The target is general transcription factor 3C polypeptide 3 from an arachnid, possibly a single domain of it: MDQNEEYGEYMCILKEHPNDPFAIFCVGITFIHMACQKFATKRHFLTIQGFEFLVRYSKMKGENQETFYNIGRALHQLGIKDAAIHYYKKALFSSPLITGPERDIFDLRREIAYNLCLIYQASGAMDLVYMYSRKYIVV

The starting binder is a miniprotein of 66 residues: NDDDDDDGYFNSEGDRIFVITALAKVEAEAELPEEMQKPNPNKKKIRRLAREIKEAKAELAEILKQ

In silico complex, binder last:
Amino acid sequence: MDQNEEYGEYMCILKEHPNDPFAIFCVGITFIHMACQKFATKRHFLTIQGFEFLVRYSKMKGENQETFYNIGRALHQLGIKDAAIHYYKKALFSSPLITGPERDIFDLRREIAYNLCLIYQASGAMDLVYMYSRKYIVV
Amino acid sequence: NDDDDDDGYFNSEGDRIFVITALAKVEAEAELPEEMQKPNPNKKKIRRLAREIKEAKAELAEILKQ
């Protein structure tokens, strides 16, 4: 219910402002979320549409930590954990967008490392959980 | 409902291949026009991206026949 209303609102913004990066990103996330719903129909279509918007957003902002993280999160939500790890690692080792403060960059690294730890913990790779937690999450 | 216990809705090897191929196709489709719009486009890269898009479309169509 709220997802359909949010989608409609973002599409209204895109109609008036077709290159609004915020609306493009939000539509992309919404498509991925819809593809992950228990009773979703046309999951393959929703997945492709979600990636189309997220990749379009990435091209507008430049390939950076945020945009690799966004793709990694989408893959993680879809359950493609090996590919998610690949993109999370790309995000960790990417040059951050220079215009932001260093704290924002550090916050993304903590969030990325947390999600990597979730995947590694589920697979039993506790040495990796400990390493990423120490390096990026705990002082 | 027991279906709520799934960590994802793409849990077969075919579903995994679909997602990875779809992302690769979308990335190539986004990159191709950027290269074509450059002042001095790399024609070898353009041919590679066009081939990758064609191959990904064929693979996705084959997967979706199931």

The site is mostly helical. The binder's first helix lays V19, I20, L23 and V26 across a hydrophobic patch formed by the target's F51, V55, I71, L75, I80 and Y87. Beside it, the binder's F18 and loop residues Y9 and F10 cover a stretch that includes the target's R43, H44 and L78. Salt bridges join binder R16 to target D82 and binder E34 to target K59. Every structure and outcome here is a computer prediction, untested by experiment.

We begin with N1S/L64I, which the model finds more likely to bind than the starting design. Position 1 makes no steady contact before or after, and I64, in the second helix, rests on the target's H44 just as leucine did. The contacts don't explain the gain, but both substitutions carry forward in what becomes the current lead.

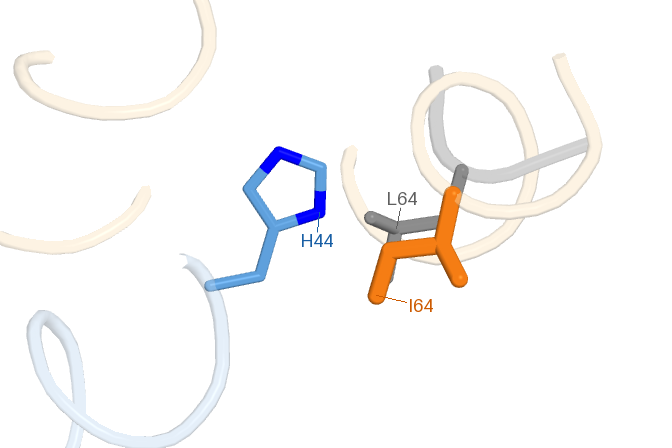
L64I beside target H44, with the old side chain in gray, the new one in orange and target residues in blue. Here and below, any dashes link polar atoms that lie close in one sampled model; the text goes by what most predictions agree on, which may be fewer bonds.

Next, V26I/A30E is much less likely to bind, by the model. In the first helix, I26 keeps valine's partners, the target's F51, E52 and V55, while E30 reaches target V55 as well as K59. Binder D15 gains a hydrogen bond to target H44, but F18 loses target T47. The larger side chains may be nudging the helix out of place.

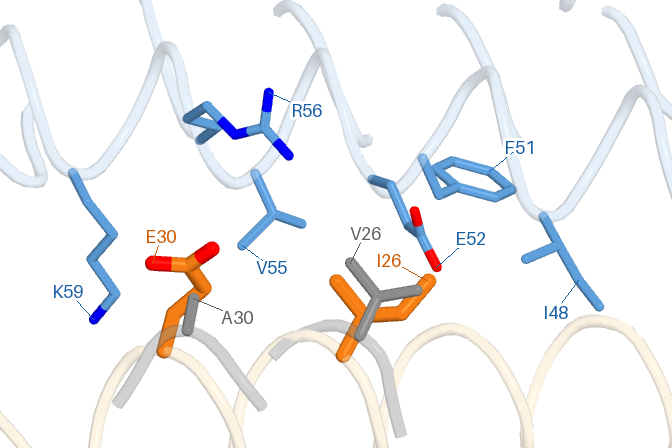
V26I/A30E near target F51, E52, V55 and K59.

V19W/A30D also leaves the binder far less likely to bind in the prediction. Valine bridged the target's F51 and I80; tryptophan holds only F51. The pose shifts, and binder R16 and I20 both leave I80, suggesting that the ring is too bulky. D30 forms a salt bridge with target K59, but also sits near the like charge of target E63.

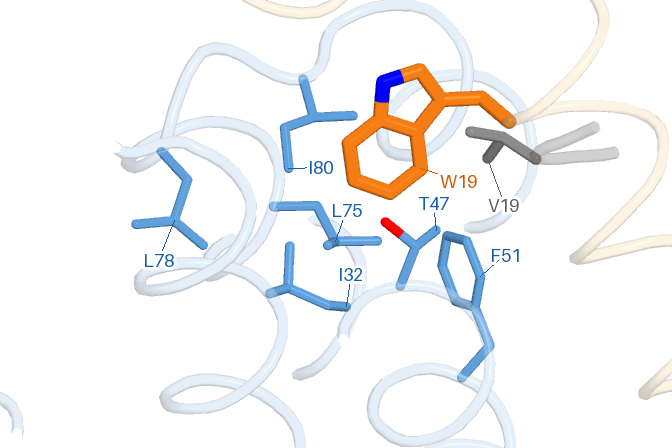
V19W among target F51, L75, L78 and I80.

With R16E/L23A, the model rates binding less likely. Arginine lay on the target's I80 and paired with D82, whereas glutamate brings one negative charge up to another. Leucine reached the target's F51, I71, L75 and Y87, and alanine reaches only F51. Either loss could account for the decline.

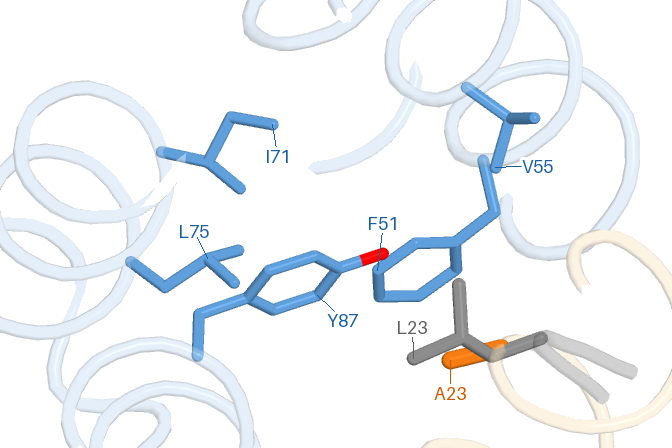
L23A facing target F51, I71, L75 and Y87.

Y9D/V26Y is predicted to be much less likely to bind, and the model cannot place it with confidence. In the current lead, Y9 lies against the target's C36, and V26 against F51, E52 and V55. A tyrosine may not fit where that compact valine sits, though the loop has changed too.

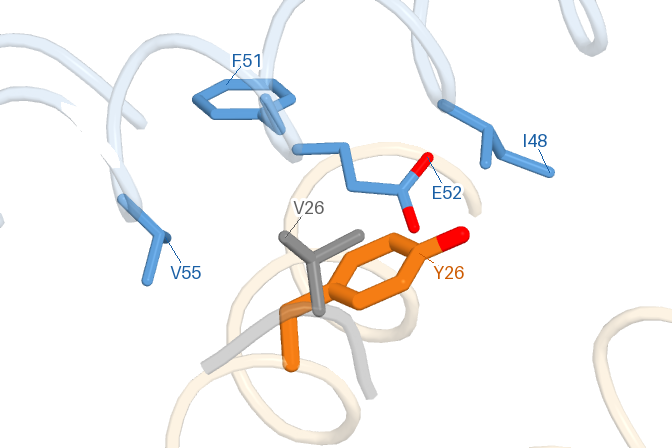
V26Y beside target I48, F51, E52 and V55.

The following step, D7E/E27A, makes binding less likely by the model. Loop position 7 has no lasting contact as either acid. In the helix, E27 made a hydrogen bond to the target's Y87, while alanine only grazes target V55, so that lost bond is the probable cause.

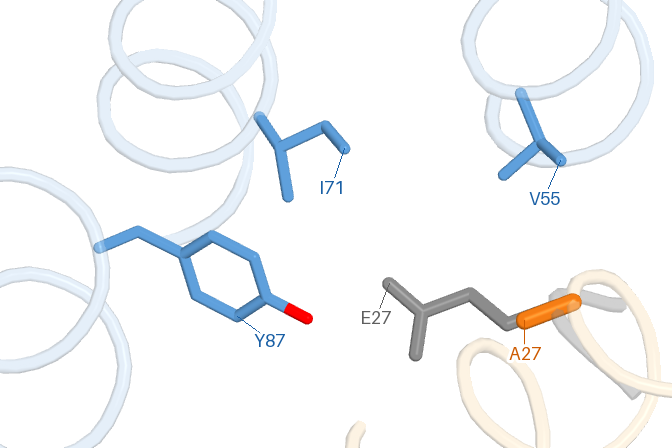
E27A near target V55, I71 and Y87.

Y9M/I20L is about as likely to bind as the current lead, according to the model, and is not kept. Position 9 trades contact with the target's C36 for a backbone hydrogen bond to its R43. Leucine at 20 covers target I80 as isoleucine did, a modest exchange between similar side chains.

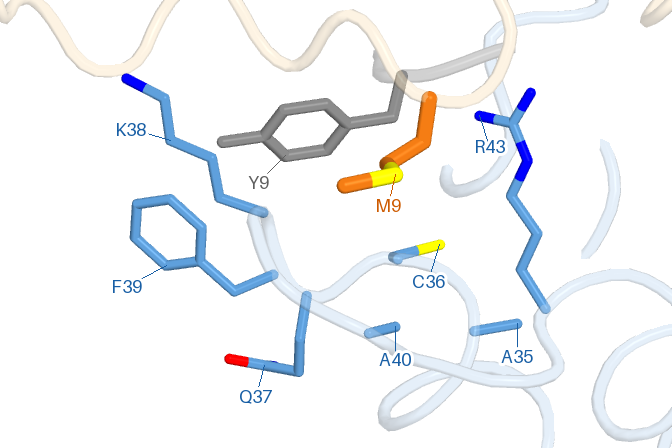
Y9M near target C36, K38 and R43.

For I20F/L23F, predicted binding becomes far less likely, with no reliable pose. I20 had rested on the target's I80, and L23 among its F51, I71, L75 and Y87. Rigid rings on successive helical turns plausibly overfill this surface.

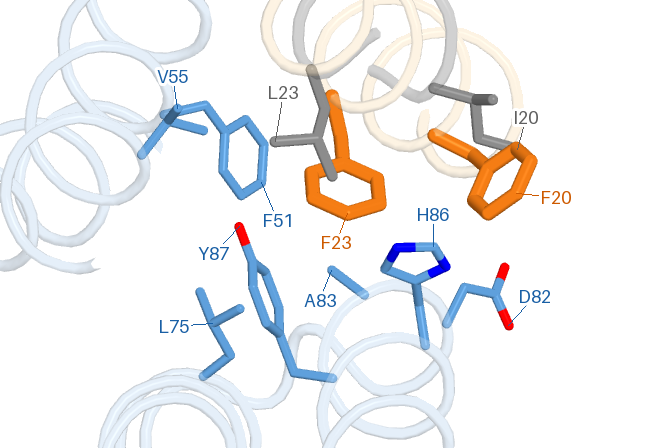
I20F/L23F against target F51, L75, A83 and Y87.

The model judges V26D/E34D much less likely to bind and finds no convincing arrangement for it. Aspartate at 26 would put a charge against the target's hydrophobic F51 and V55, close to its acidic E52. At 34, the shorter acid may struggle to keep the salt bridge with target K59.

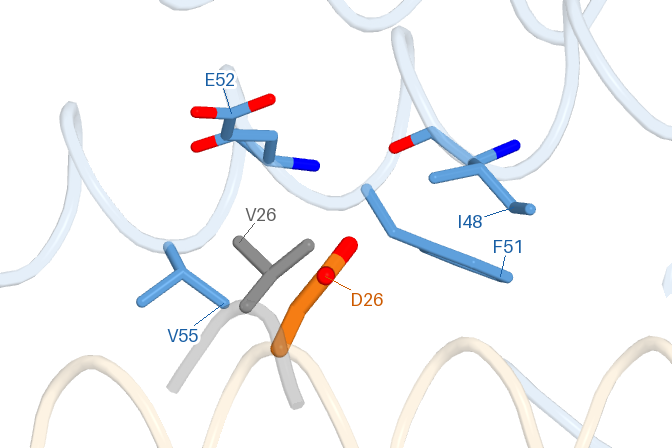
V26D beside target F51, E52 and V55.

I20V/E31F comes out less likely to bind in the model. F31 settles on the target's K59 and E63, where glutamate only brushed K59, but the shorter V20 now just skims target I80 and A83. New contact at the rim apparently does not make up for looser packing on the patch, or the lost acid may have mattered.

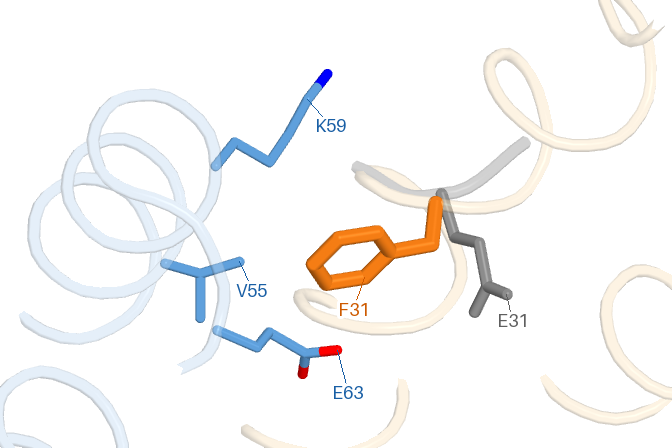
E31F near target V55, K59 and E63.

By the model, I20L/L23M is far less likely to bind. Methionine keeps the target's F51, L75 and Y87 but misses I71, and L20 leaves target I80 for a faint touch on A83. Since I20L was tolerated alongside Y9M, suspicion falls on the flexible methionine, or on the combination.

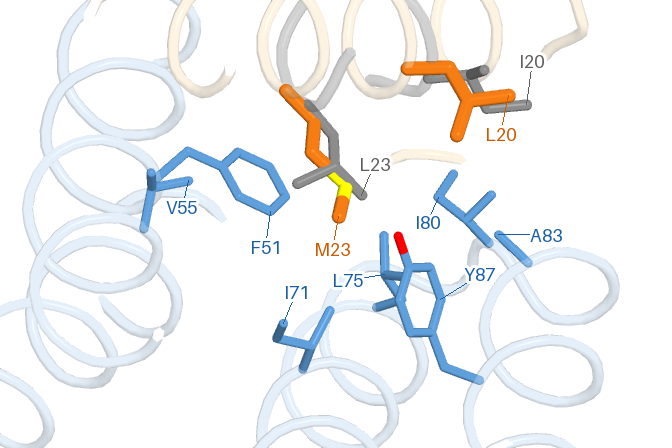
I20L/L23M among target F51, I71, L75, I80 and Y87.

Then comes Y9D/R16H, less likely to bind in the prediction. Aspartate gives up the target's C36 and scarcely meets R43. Histidine still lies on target I80 but, being shorter and mostly neutral, loses the salt bridge to D82. Both changes thin the interface, and we cannot separate them.

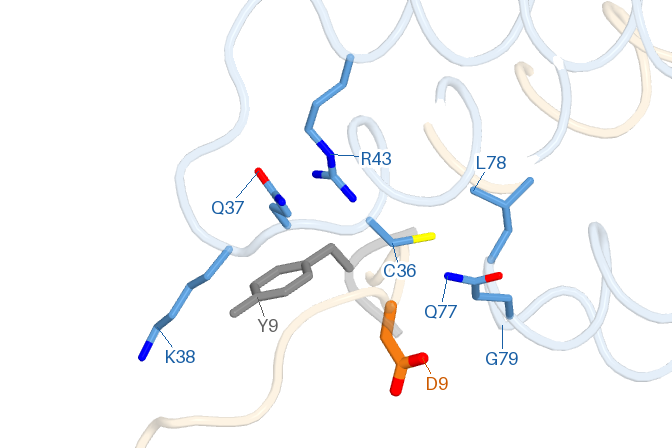
Y9D near target C36, R43 and L78.

L23K/E27Q makes the binder much less likely to bind, by the model, and its placement is uncertain. Lysine would carry a charge into the hydrophobic spot that leucine filled, which is probably costly. Glutamine can still form hydrogen bonds, but may be a poorer partner than glutamate for the target's Y87.

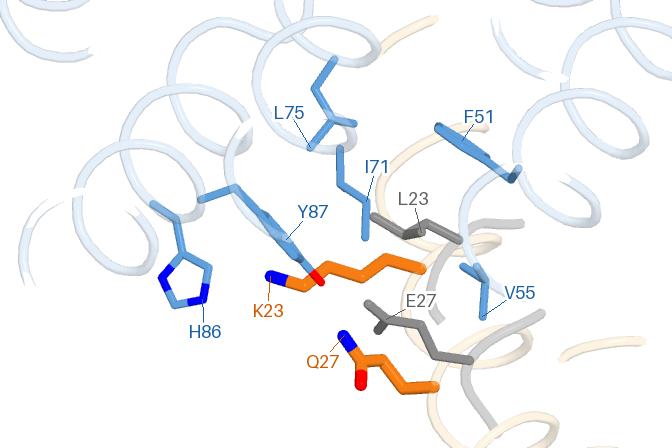
L23K/E27Q laid onto the earlier design's pose, near target F51, L75 and Y87.

With F18Y/L23E, binding is again far less likely in the model's view. Tyrosine keeps phenylalanine's contacts with the target's H44, T47 and I48, adding F51 and a hydrogen bond to H44. Glutamate abandons leucine's hydrophobic partners to bond with target H86 and Y87, and the pose shifts. New hydrogen bonds seem a poor trade for that packing.

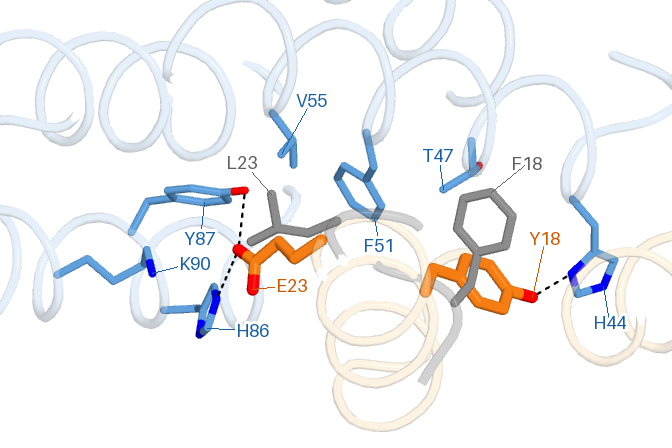
F18Y/L23E near target H44, F51, H86 and Y87, with the old binder laid onto the new pose.

F10Y/F18I is much less likely to bind, says the model, which settles on no trustworthy pose. F10 had lain against the target's R43 and L78, and F18 across its H44, T47 and I48. The added hydroxyl may be hard to bury, or isoleucine may cover too little of what the ring did.

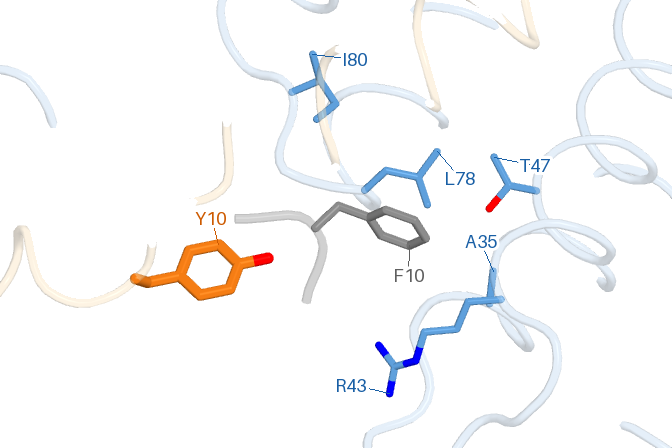
F10Y laid onto the earlier design's pose, near target R43, T47 and L78.

D7E/L23I leaves the predicted likelihood of binding roughly unchanged, so the current lead stays. Position 7 still has no steady partner. Isoleucine keeps the target's F51 and exchanges I71, L75 and Y87 for A83 and H86. Binder R16 and I20 come off target I80 while F10 moves onto it. A branched hydrophobe of leucine's size seems acceptable, even with rearranged contacts.

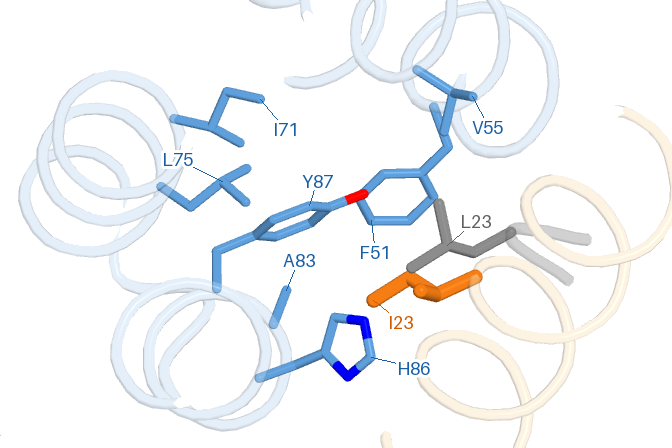
L23I among target F51, L75, A83, H86 and Y87.

D7Q/V19I is likewise neither more nor less likely to bind by the model, and is set aside. Glutamine at 7 stays free of steady contact. Isoleucine at 19 keeps the target's F51 and I80 and adds L78, so there appears to be room for an extra carbon, without clear benefit.

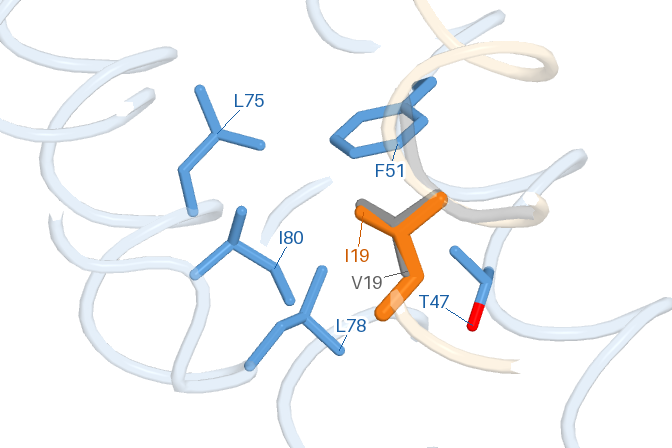
V19I beside target F51, L78 and I80.

For R16Y/L23G, the prediction is that binding is far less likely, and no dependable pose emerges. Tyrosine cannot replace arginine's salt bridge to the target's D82. Glycine removes the side chain that reached target F51, I71, L75 and Y87, and may also loosen the helix.

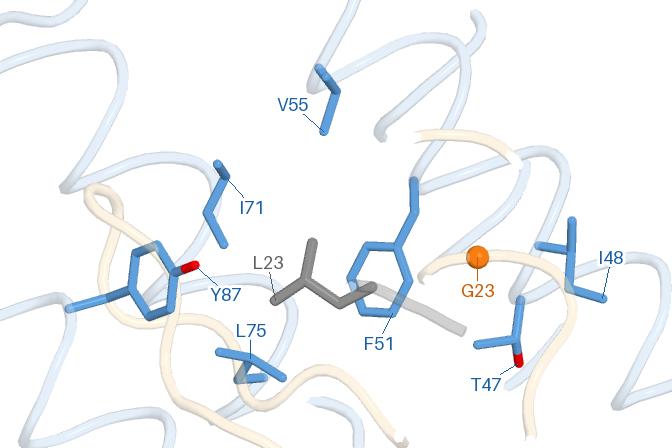
L23G laid onto the earlier design's pose, facing target F51, I71, L75 and Y87.

Y9P/A28L is more likely to bind, by the model, and becomes the current lead. Where tyrosine met only the target's C36, proline nestles against C36, R43 and L78, and neighboring F10 gains target H44 and T47. Proline's constrained backbone may help seat the loop. L28, like the alanine before it, has no steady target contact, but it could steady the helix, so proline cannot take sole credit.

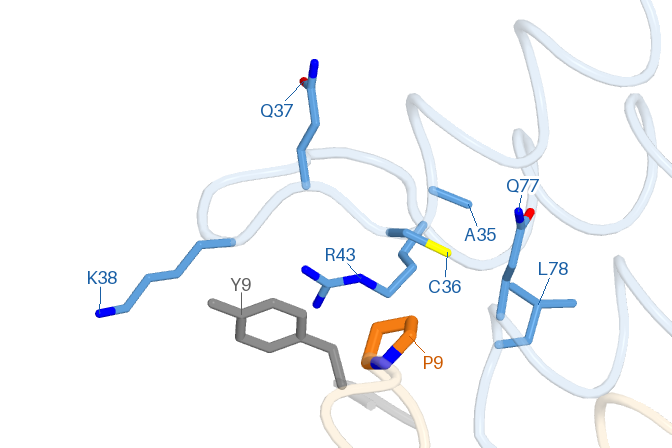
Y9P near target C36, R43 and L78.

That design is the best overall, carrying N1S/Y9P/A28L/L64I. The model finds it more likely to bind than the start and is confident of its interface: SDDDDDDGPFNSEGDRIFVITALAKVELEAELPEEMQKPNPNKKKIRRLAREIKEAKAELAEIIKQ

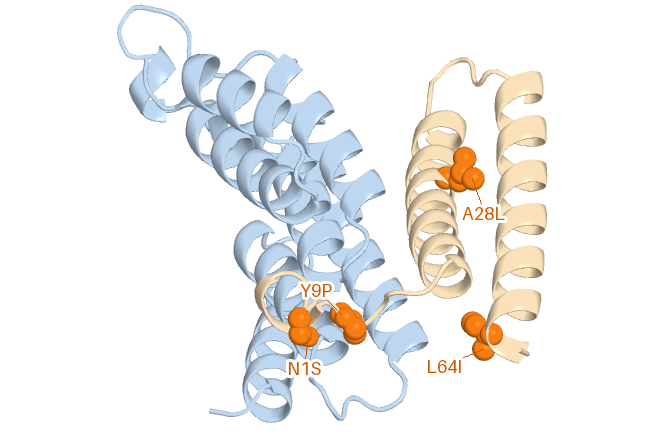
The final complex, with the target in pale blue, the binder in pale orange and side chains that differ from the start as orange spheres.

So what does this target want? The predictions favor medium-sized, branched hydrophobes along the binder's first helix: leucine or isoleucine at 23 against the target's F51, valine or isoleucine at 19 between target F51 and I80, isoleucine at 20, and valine at 26. They favor keeping the phenylalanines at 10 and 18, with proline at 9 tucking the loop against the target's C36, R43 and L78. Around the edge, they favor binder R16 for target D82, E27 for target Y87 and E34 for target K59, while position 7 appears tolerant.

Substitutions always came in pairs, so individual blame is an inference. Still, the predictions argue against aromatic rings at 19, 20, 23 or 26, charges at 23 or 26, a tiny side chain or methionine at 23, and acids at 30. Extra contacts at the rim do not appear to compensate for a disturbed fit on the central hydrophobic patch.